# A Minibinder on the Strand Edge of Thioredoxin

A tryptophan, set between a serine and a proline, marks this site on a thioredoxin from Pseudomonadota. Its loop joins a β-strand to a helix, and a 65-residue minibinder is modelled against all three elements.

Target sequence: MADTSVPDFFQRFPMERVTTGELDAELARDDDRIVILFLWGRDCPNCDIAKRQILLTPERFAWPEVRWLHDNVYDDPKMATRFGLHGIPALFVFHRGKKLGRITSWPGADAFVDAVNRQIAATGATA

Starting binder: KKDVYAIIFENGDIIVVIDGKKYVFTKVKFYYDEKKMLLYIYADGKLKKAKISNDDDDKYVIFID

Every structure here, and every gain, loss or tie, is estimated by computation rather than measured. Each mutant is built on the best design so far, the incumbent, and compared with it. Mutations are always in the binder; Asn46 and all residues numbered 83 or higher belong to the target.

## The strand edge and its flanks

The binder's first strand pairs with the target's, backbone to backbone. The first mutant combines Ile7 to Val, Phe9 to Ser, Glu10 to Ile and Tyr32 to Trp. Ile7 rests on the target's Ile103, Pro107, Ala111 and Ala115, while Phe9 fills a pocket lined by Val93, Leu100, Gly101, Ala115 and Gln119. Glu10 shares a backbone hydrogen bond with Leu100, and Tyr32 lies against Arg102. In this variant, the predicted interaction is greatly weakened. No reliable pose emerges, plausibly because the smaller side chains at 7 and 9 leave greasy surface uncovered.

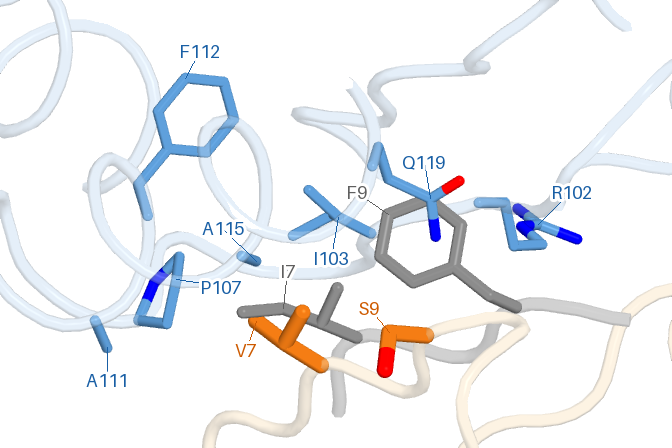
Ile7 to Val and Phe9 to Ser, with old side chains gray, new ones orange and target residues, including Ile103, Pro107 and Ala115, blue. Here and below, any dashes link polar atoms that lie close in one sampled model; the text goes by what most predictions agree on, which may be fewer bonds.

The next mutant carries Val24 to Phe, Lys29 to Pro, Met37 to Gly and Leu38 to Tyr. Val24 grazes the target's Asp114 and Arg118, Met37 leans on His86, and the others make no lasting contact. When these are introduced, the modelled complex is far weaker. Its placement is uncertain, and a new proline or a glycine within a strand may unsettle the binder's fold.

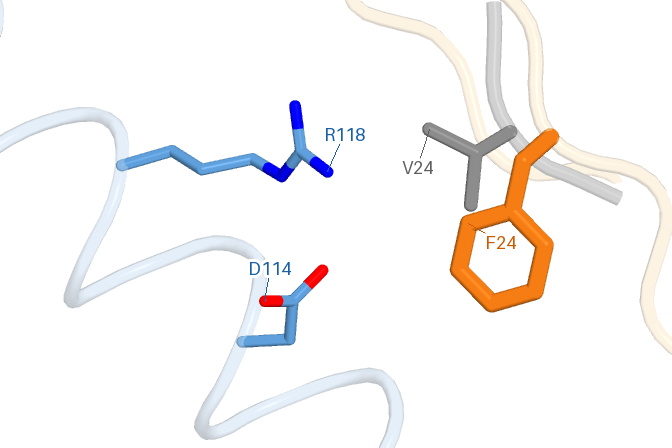
Val24 to Phe beside the target's Asp114 and Arg118.

Tyr5 to Lys comes with Tyr32 to Phe. Tyr5 hydrogen-bonds to the target's Asn46 and lies along Ser105, Trp106 and Pro107; Tyr32 rests on Arg102. Were the binder to take on both, the expected result would be better binding, and this mutant becomes the incumbent. Lys5 still covers the loop but trades Asn46 for a hydrogen bond to the Trp106 backbone, while Phe32 keeps its contact without a hydroxyl. Either could supply the gain.

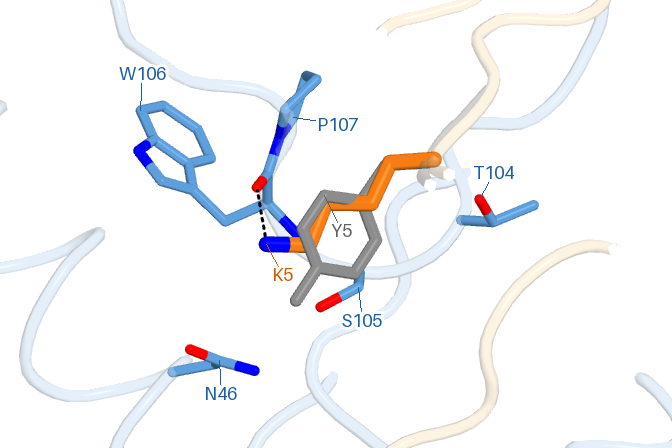
Tyr5 to Lys near the target's Asn46, Ser105, Trp106 and Pro107.

Ala6 to Leu and Phe9 to Leu alter a residue whose backbone bonds to the target's Thr104 and the occupant of the pocket. The predicted call is much worse. With no dependable pose, crowding at 6 cannot be distinguished from the loss of the ring at 9.

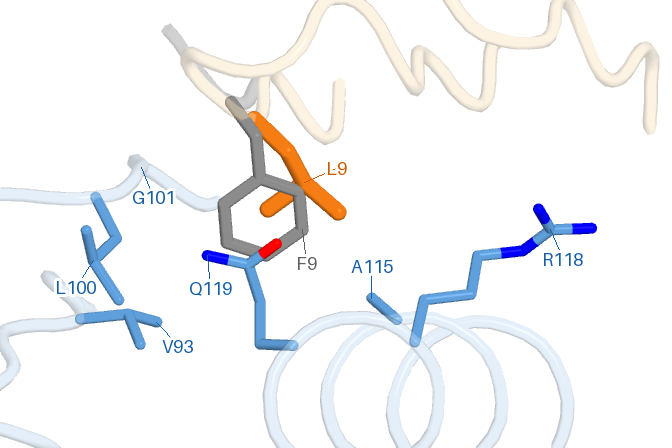
Phe9 to Leu among the target's Val93, Leu100, Ala115 and Gln119.

Lys5 to Ala, Phe9 to Tyr and Asp65 to Gln change the contact with the tryptophan loop, the pocket residue and a terminus free of the target. In this variant, the computed interaction is roughly preserved, and the incumbent stays. Ala5 touches the loop without the hydrogen bond, and Tyr9 lies against Arg118 and Gln119, its hydroxyl perhaps unsuited to the greasy pocket. The binder's Ile15 leaves the helix and Ala6 loses a bond to Thr104, but Glu10 gains a salt bridge to Lys99 and Ile8 meets Arg102. These shifts may cancel.

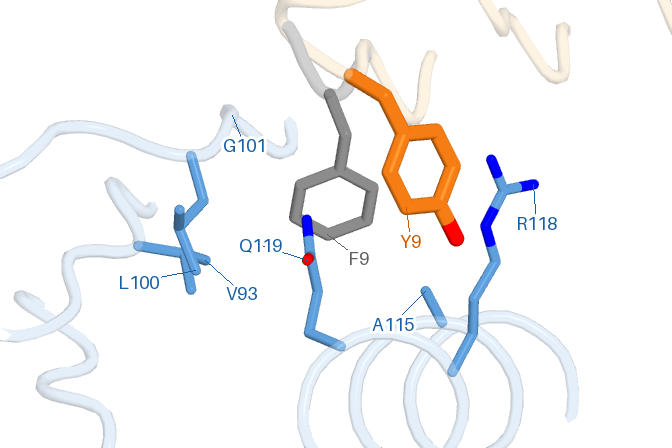
Phe9 to Tyr with the target's Val93, Leu100, Arg118 and Gln119.

Lys5 to Met, Ala6 to Leu and Asp58 to Leu replace the residues bonded to the target's Trp106 and Thr104, plus one away from the interface. When they are introduced, the predicted complex is much weaker. Met5 loses the hydrogen bond and the Ser105 contact. Leu6 keeps its backbone bonds and even presses on Thr104, yet both mutants containing it fare badly, suggesting limited room.

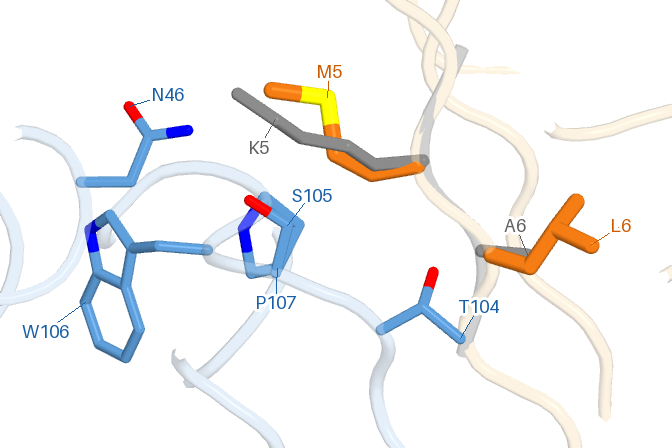
Lys5 to Met and Ala6 to Leu beside the target's Thr104, Ser105 and Trp106.

## The helix face and the strand at Thr104

Asp13 to Leu, Val24 to Thr, Thr26 to Asp and Asn54 to Asp all lie at the rim. Asp13 brushes the target's Gln119, Val24 and Thr26 brush Arg118, and Asn54 just reaches His86. Were the binder to adopt them, predicted binding would improve, so they pass into the incumbent. Leu13 now lies against Arg118, Asp26 forms a salt bridge with it, and the binder's Asn11 bonds to Gln119. Arginine offers both a hydrocarbon stem and a charged tip, and engaging the two together probably helps.

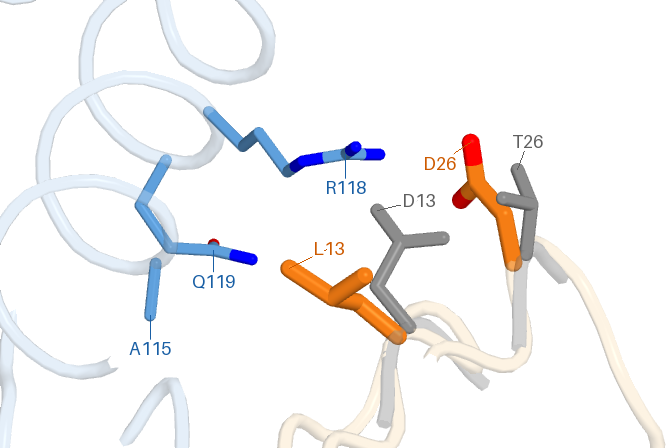
Asp13 to Leu and Thr26 to Asp around the target's Arg118 and Gln119.

Ala6 to Gly accompanies Lys22 to Arg. Ala6 pairs with the target's Thr104, while Lys22 touches Ala111 and forms a salt bridge with Asp114. The computed call is far worse. Both new residues keep those contacts, which leaves the loss unexplained, though glycine's flexibility may loosen the strand.

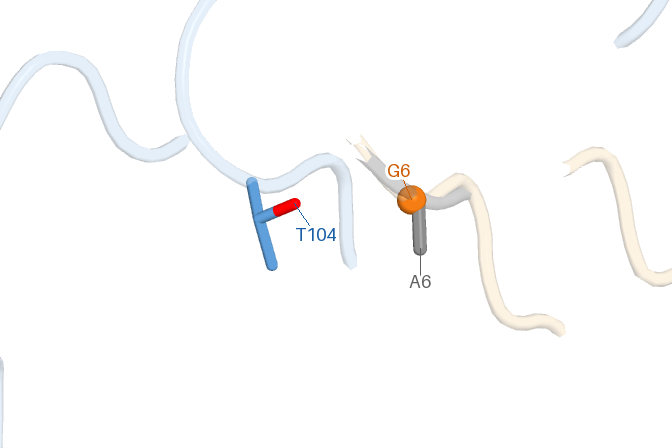
Ala6 to Gly opposite the target's Thr104.

Another mutant joins Lys1 to Met, at a terminus with no stable target contact, to Ala6 to Gly, opposite Thr104. In this variant, the modelled interaction is sharply weakened. No convincing pose is found, and suspicion falls on the recurring glycine.

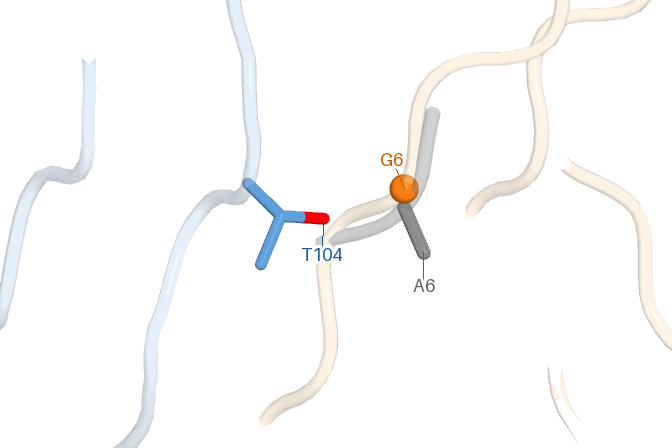
Ala6 to Gly, drawn with the target's Thr104.

Ile15 to Phe and Met37 to Thr alter residues resting on the target's Ala115 and His86, respectively. When both are introduced, the predicted complex is far weaker. It has no settled arrangement; a ring may be too bulky against the helix, or threonine too short for His86.

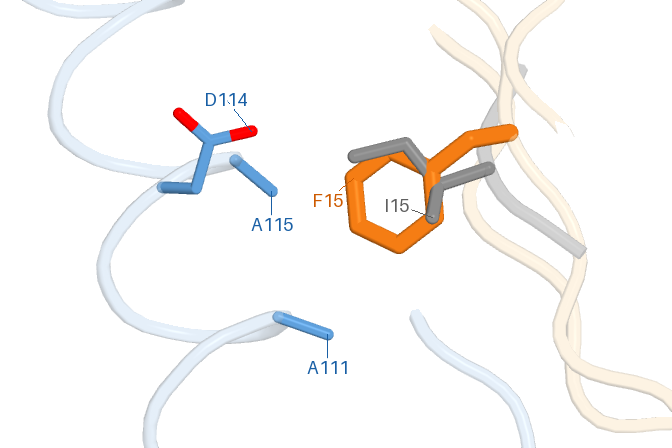
Ile15 to Phe near the target's Ala111, Asp114 and Ala115.

Ala6 to Gly, again at the Thr104 pairing, comes with Leu38 to Ile, which lies off the interface. Were the binder to take these on, a large loss of binding would be expected. The backbone bonds survive and Ile38 stays clear of the target. The same decline with different partners suggests that alanine's methyl group steadies the strand.

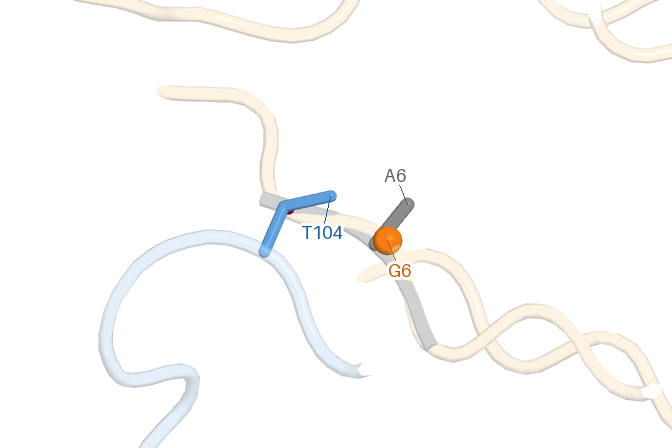
Ala6 to Gly next to the target's Thr104.

## The tryptophan loop and the rim

Lys5 to Tyr and Thr24 to Phe replace the residue bonded to the target's Trp106 and one that skims Arg118. The predicted call is much worse. Tyr5 regains Asn46 but lets go of Trp106. Phe24 settles on Arg118, while the Asp26 salt bridge and the Asn11 bond to Gln119 disappear, so the ring may displace better partners.

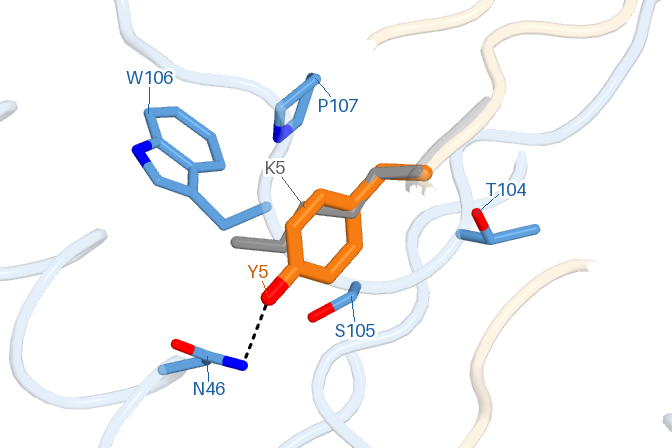
Lys5 to Tyr with the target's Asn46, Ser105, Trp106 and Pro107.

The next mutant has Lys5 to His, Asn11 to Tyr, Lys35 to Leu and Ile52 to Asp. The originals, in order, bond to the target's Trp106, bond to Gln119, graze His86 and cover Thr104. In this variant, the computed interaction is greatly weakened. His5 bonds to Ser105 and Trp106, Tyr11 adds contact with Ala122, and Leu35 takes over the His86 backbone bond from the binder's Glu34. Asp52, however, leaves Thr104, which Met37 now touches. A charge in place of that hydrophobic cover may outweigh the additions.

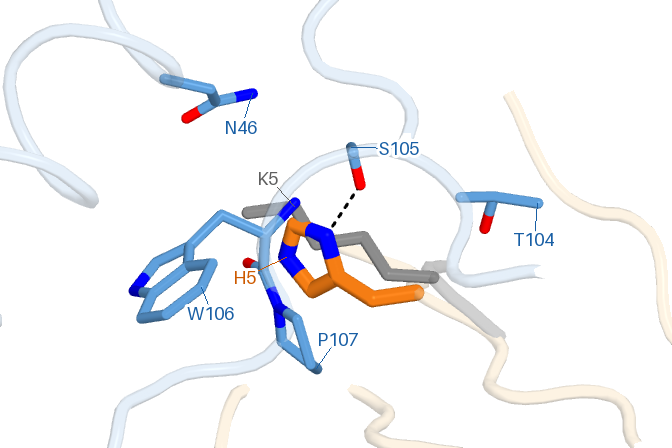
Lys5 to His beside the target's Ser105, Trp106 and Pro107.

## The pocket and its surroundings

Phe9 to Thr, Ile52 to Asn and Asp54 to Ser affect the pocket, the cover over the target's Thr104 and a glancing contact with His86. When they are introduced, the modelled complex is much weaker. No trustworthy pose remains, probably because polar side chains replace hydrophobic ones at 9 and 52.

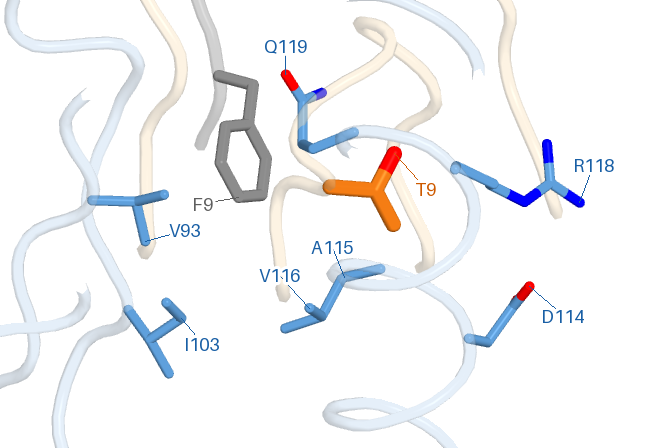
Phe9 to Thr, laid onto the earlier design's pose, near the target's Val93, Ile103 and Ala115.

Ile7 to Ser, Phe9 to Tyr, Glu10 to Pro and Leu13 to Ile change the residues on the target's Ile103, in the pocket, paired with Leu100 and against Arg118. Were the binder to accept them, predicted binding would fall steeply. The pose is unresolved. Tyr9 appears in an earlier tie, so likelier causes are serine on a greasy patch and proline, which cannot donate a backbone hydrogen bond.

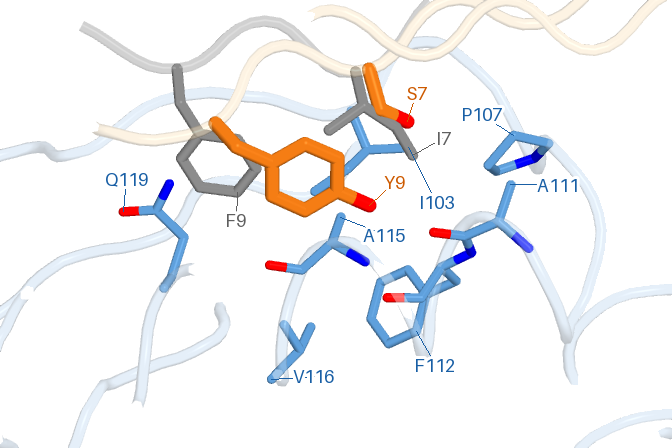
Phe9 to Tyr and Ile7 to Ser, laid onto the earlier design's pose, with the target's Ile103, Pro107 and Ala115.

Phe9 to Asp and Glu10 to Lys alter the pocket residue and its neighbour on the target's Leu100. The computed call is far worse. The binder finds no definite position, as fits the cost of burying a carboxylate and perhaps repulsion between Lys10 and the target's Lys99.

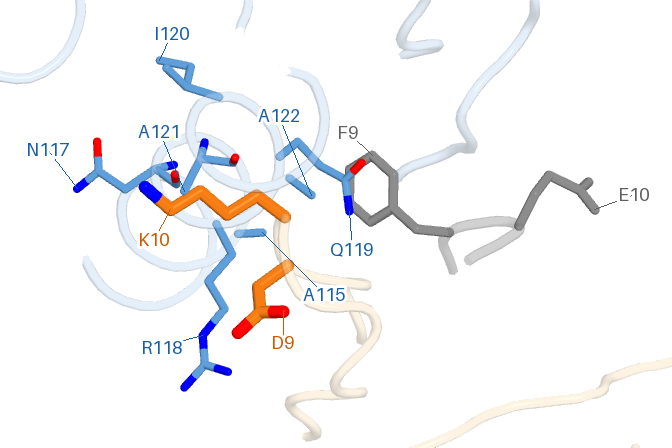
Phe9 to Asp and Glu10 to Lys, laid onto the earlier design's pose, near the target's Ala115, Arg118 and Gln119.

Lys5 to Tyr, Asn11 to Asp, Leu13 to Asp and Ala50 to Val replace partners of the target's Trp106, Gln119 and Arg118, along with a residue outside the interface. In this variant, the predicted interaction is weakened. Asp11 keeps its hydrogen bond, but Tyr5 again exchanges Trp106 for Asn46 and Asp13 only skims Arg118. Undoing these two earlier mutations is the likely cost.

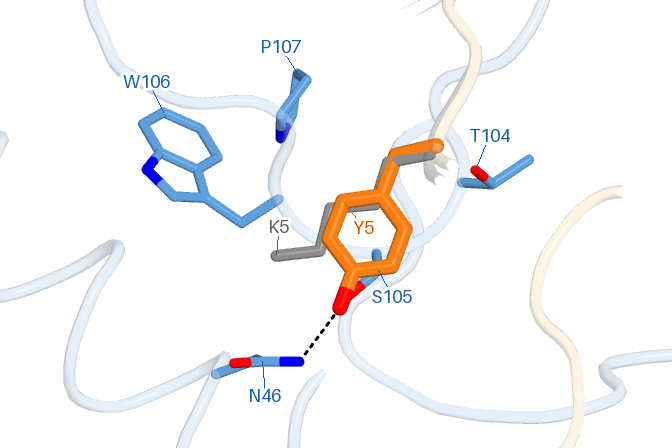
Lys5 to Tyr amid the target's Asn46, Thr104, Trp106 and Pro107.

Glu10 to Asp, Val17 to Thr, Lys35 to Asn and Asp54 to Gln follow. Glu10 rests on the target's Leu100, Val17 on Pro107, and the other two lightly on His86. When these are introduced, the modelled complex is weaker. Asp10 retains only the backbone bond, Thr17 scarcely reaches Pro107, and the binder's Ile52 slips off Thr104. Small losses of nonpolar contact seem to accumulate.

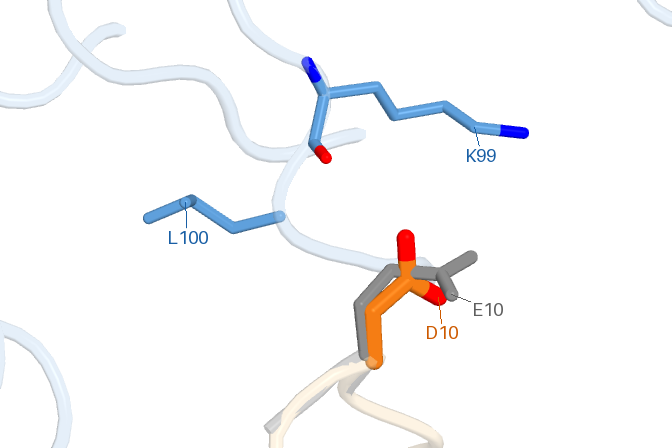
Glu10 to Asp beside the target's Lys99 and Leu100.

## Around Arg102 and His86

Lys22 to Arg, Glu34 to Gln and Leu38 to Ile come together. Lys22 meets the target's Ala111 and Asp114, Glu34 bonds to His86 through its backbone and forms a salt bridge with Arg102, and Leu38 has no regular partner. Were the binder to take on all three, the expected result would be better binding, and this mutant becomes the incumbent. Arg22 keeps lysine's contacts, and the binder's Ile8 gains contact with Arg102. Gln34 holds His86 and hydrogen-bonds to both Arg102 and the Phe83 backbone. An amide can donate as well as accept, which may explain the gain, although no mutant isolates it. The presence of Arg22 and Ile38 here further implicates Gly6 in the earlier losses.

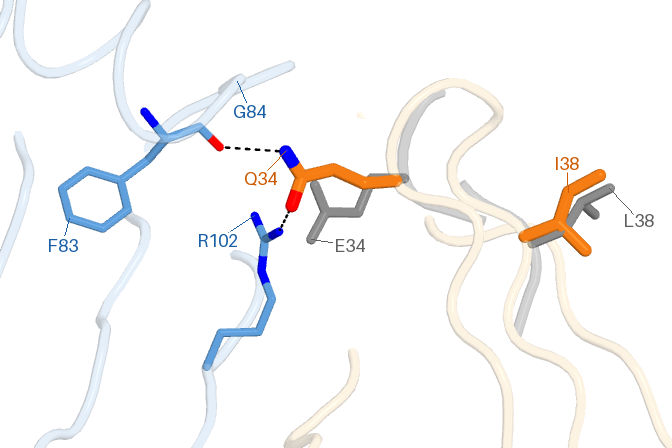
Glu34 to Gln and Leu38 to Ile, with the target's Phe83, Gly84 and Arg102.

## What the target wants

This incumbent is the best design overall, with a confidently modelled interface and far better predicted binding than the start.

Final binder: KKDVKAIIFENGLIIVVIDGKRYTFDKVKFYFDQKKMILYIYADGKLKKAKISDDDDDKYVIFID

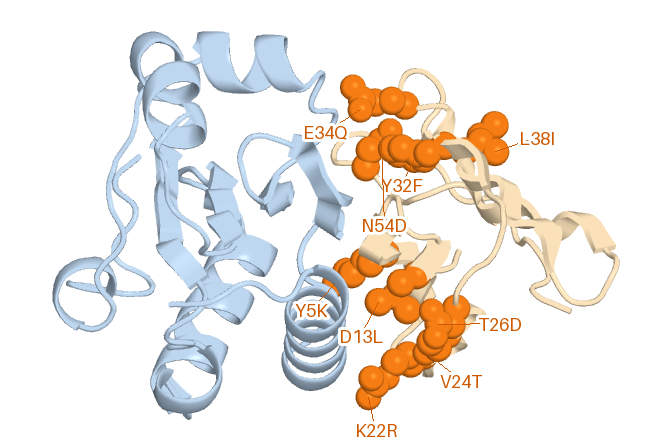
The whole final complex, with the target pale blue, the binder pale orange and side chains that differ from the start as orange spheres.

The predictions favor a binder strand paired through positions 6, 8 and 10 with the target's Thr104, Arg102 and Leu100. They favor alanine at 6, isoleucine at 7 over the Ile103 patch, and phenylalanine at 9 in the pocket, where tyrosine is tolerated in one combination. Lys5 reaches the Trp106 backbone, while the binder's hydrophobic Val17, Met37 and Ile52 cover the target's Pro107, His86 and Thr104.

At the rim, the favored design sets Leu13 and Asp26 against the target's Arg118, Asn11 against Gln119, a positive side chain at 22 against Asp114, and Phe32 and Gln34 against Arg102. Since mutations always arrive in groups, these individual preferences are inferences. The predictions argue against glycine or leucine at 6, small or charged residues at 7 and 9, proline at 10, bulky rings at 15 and 24, and polar residues at 52.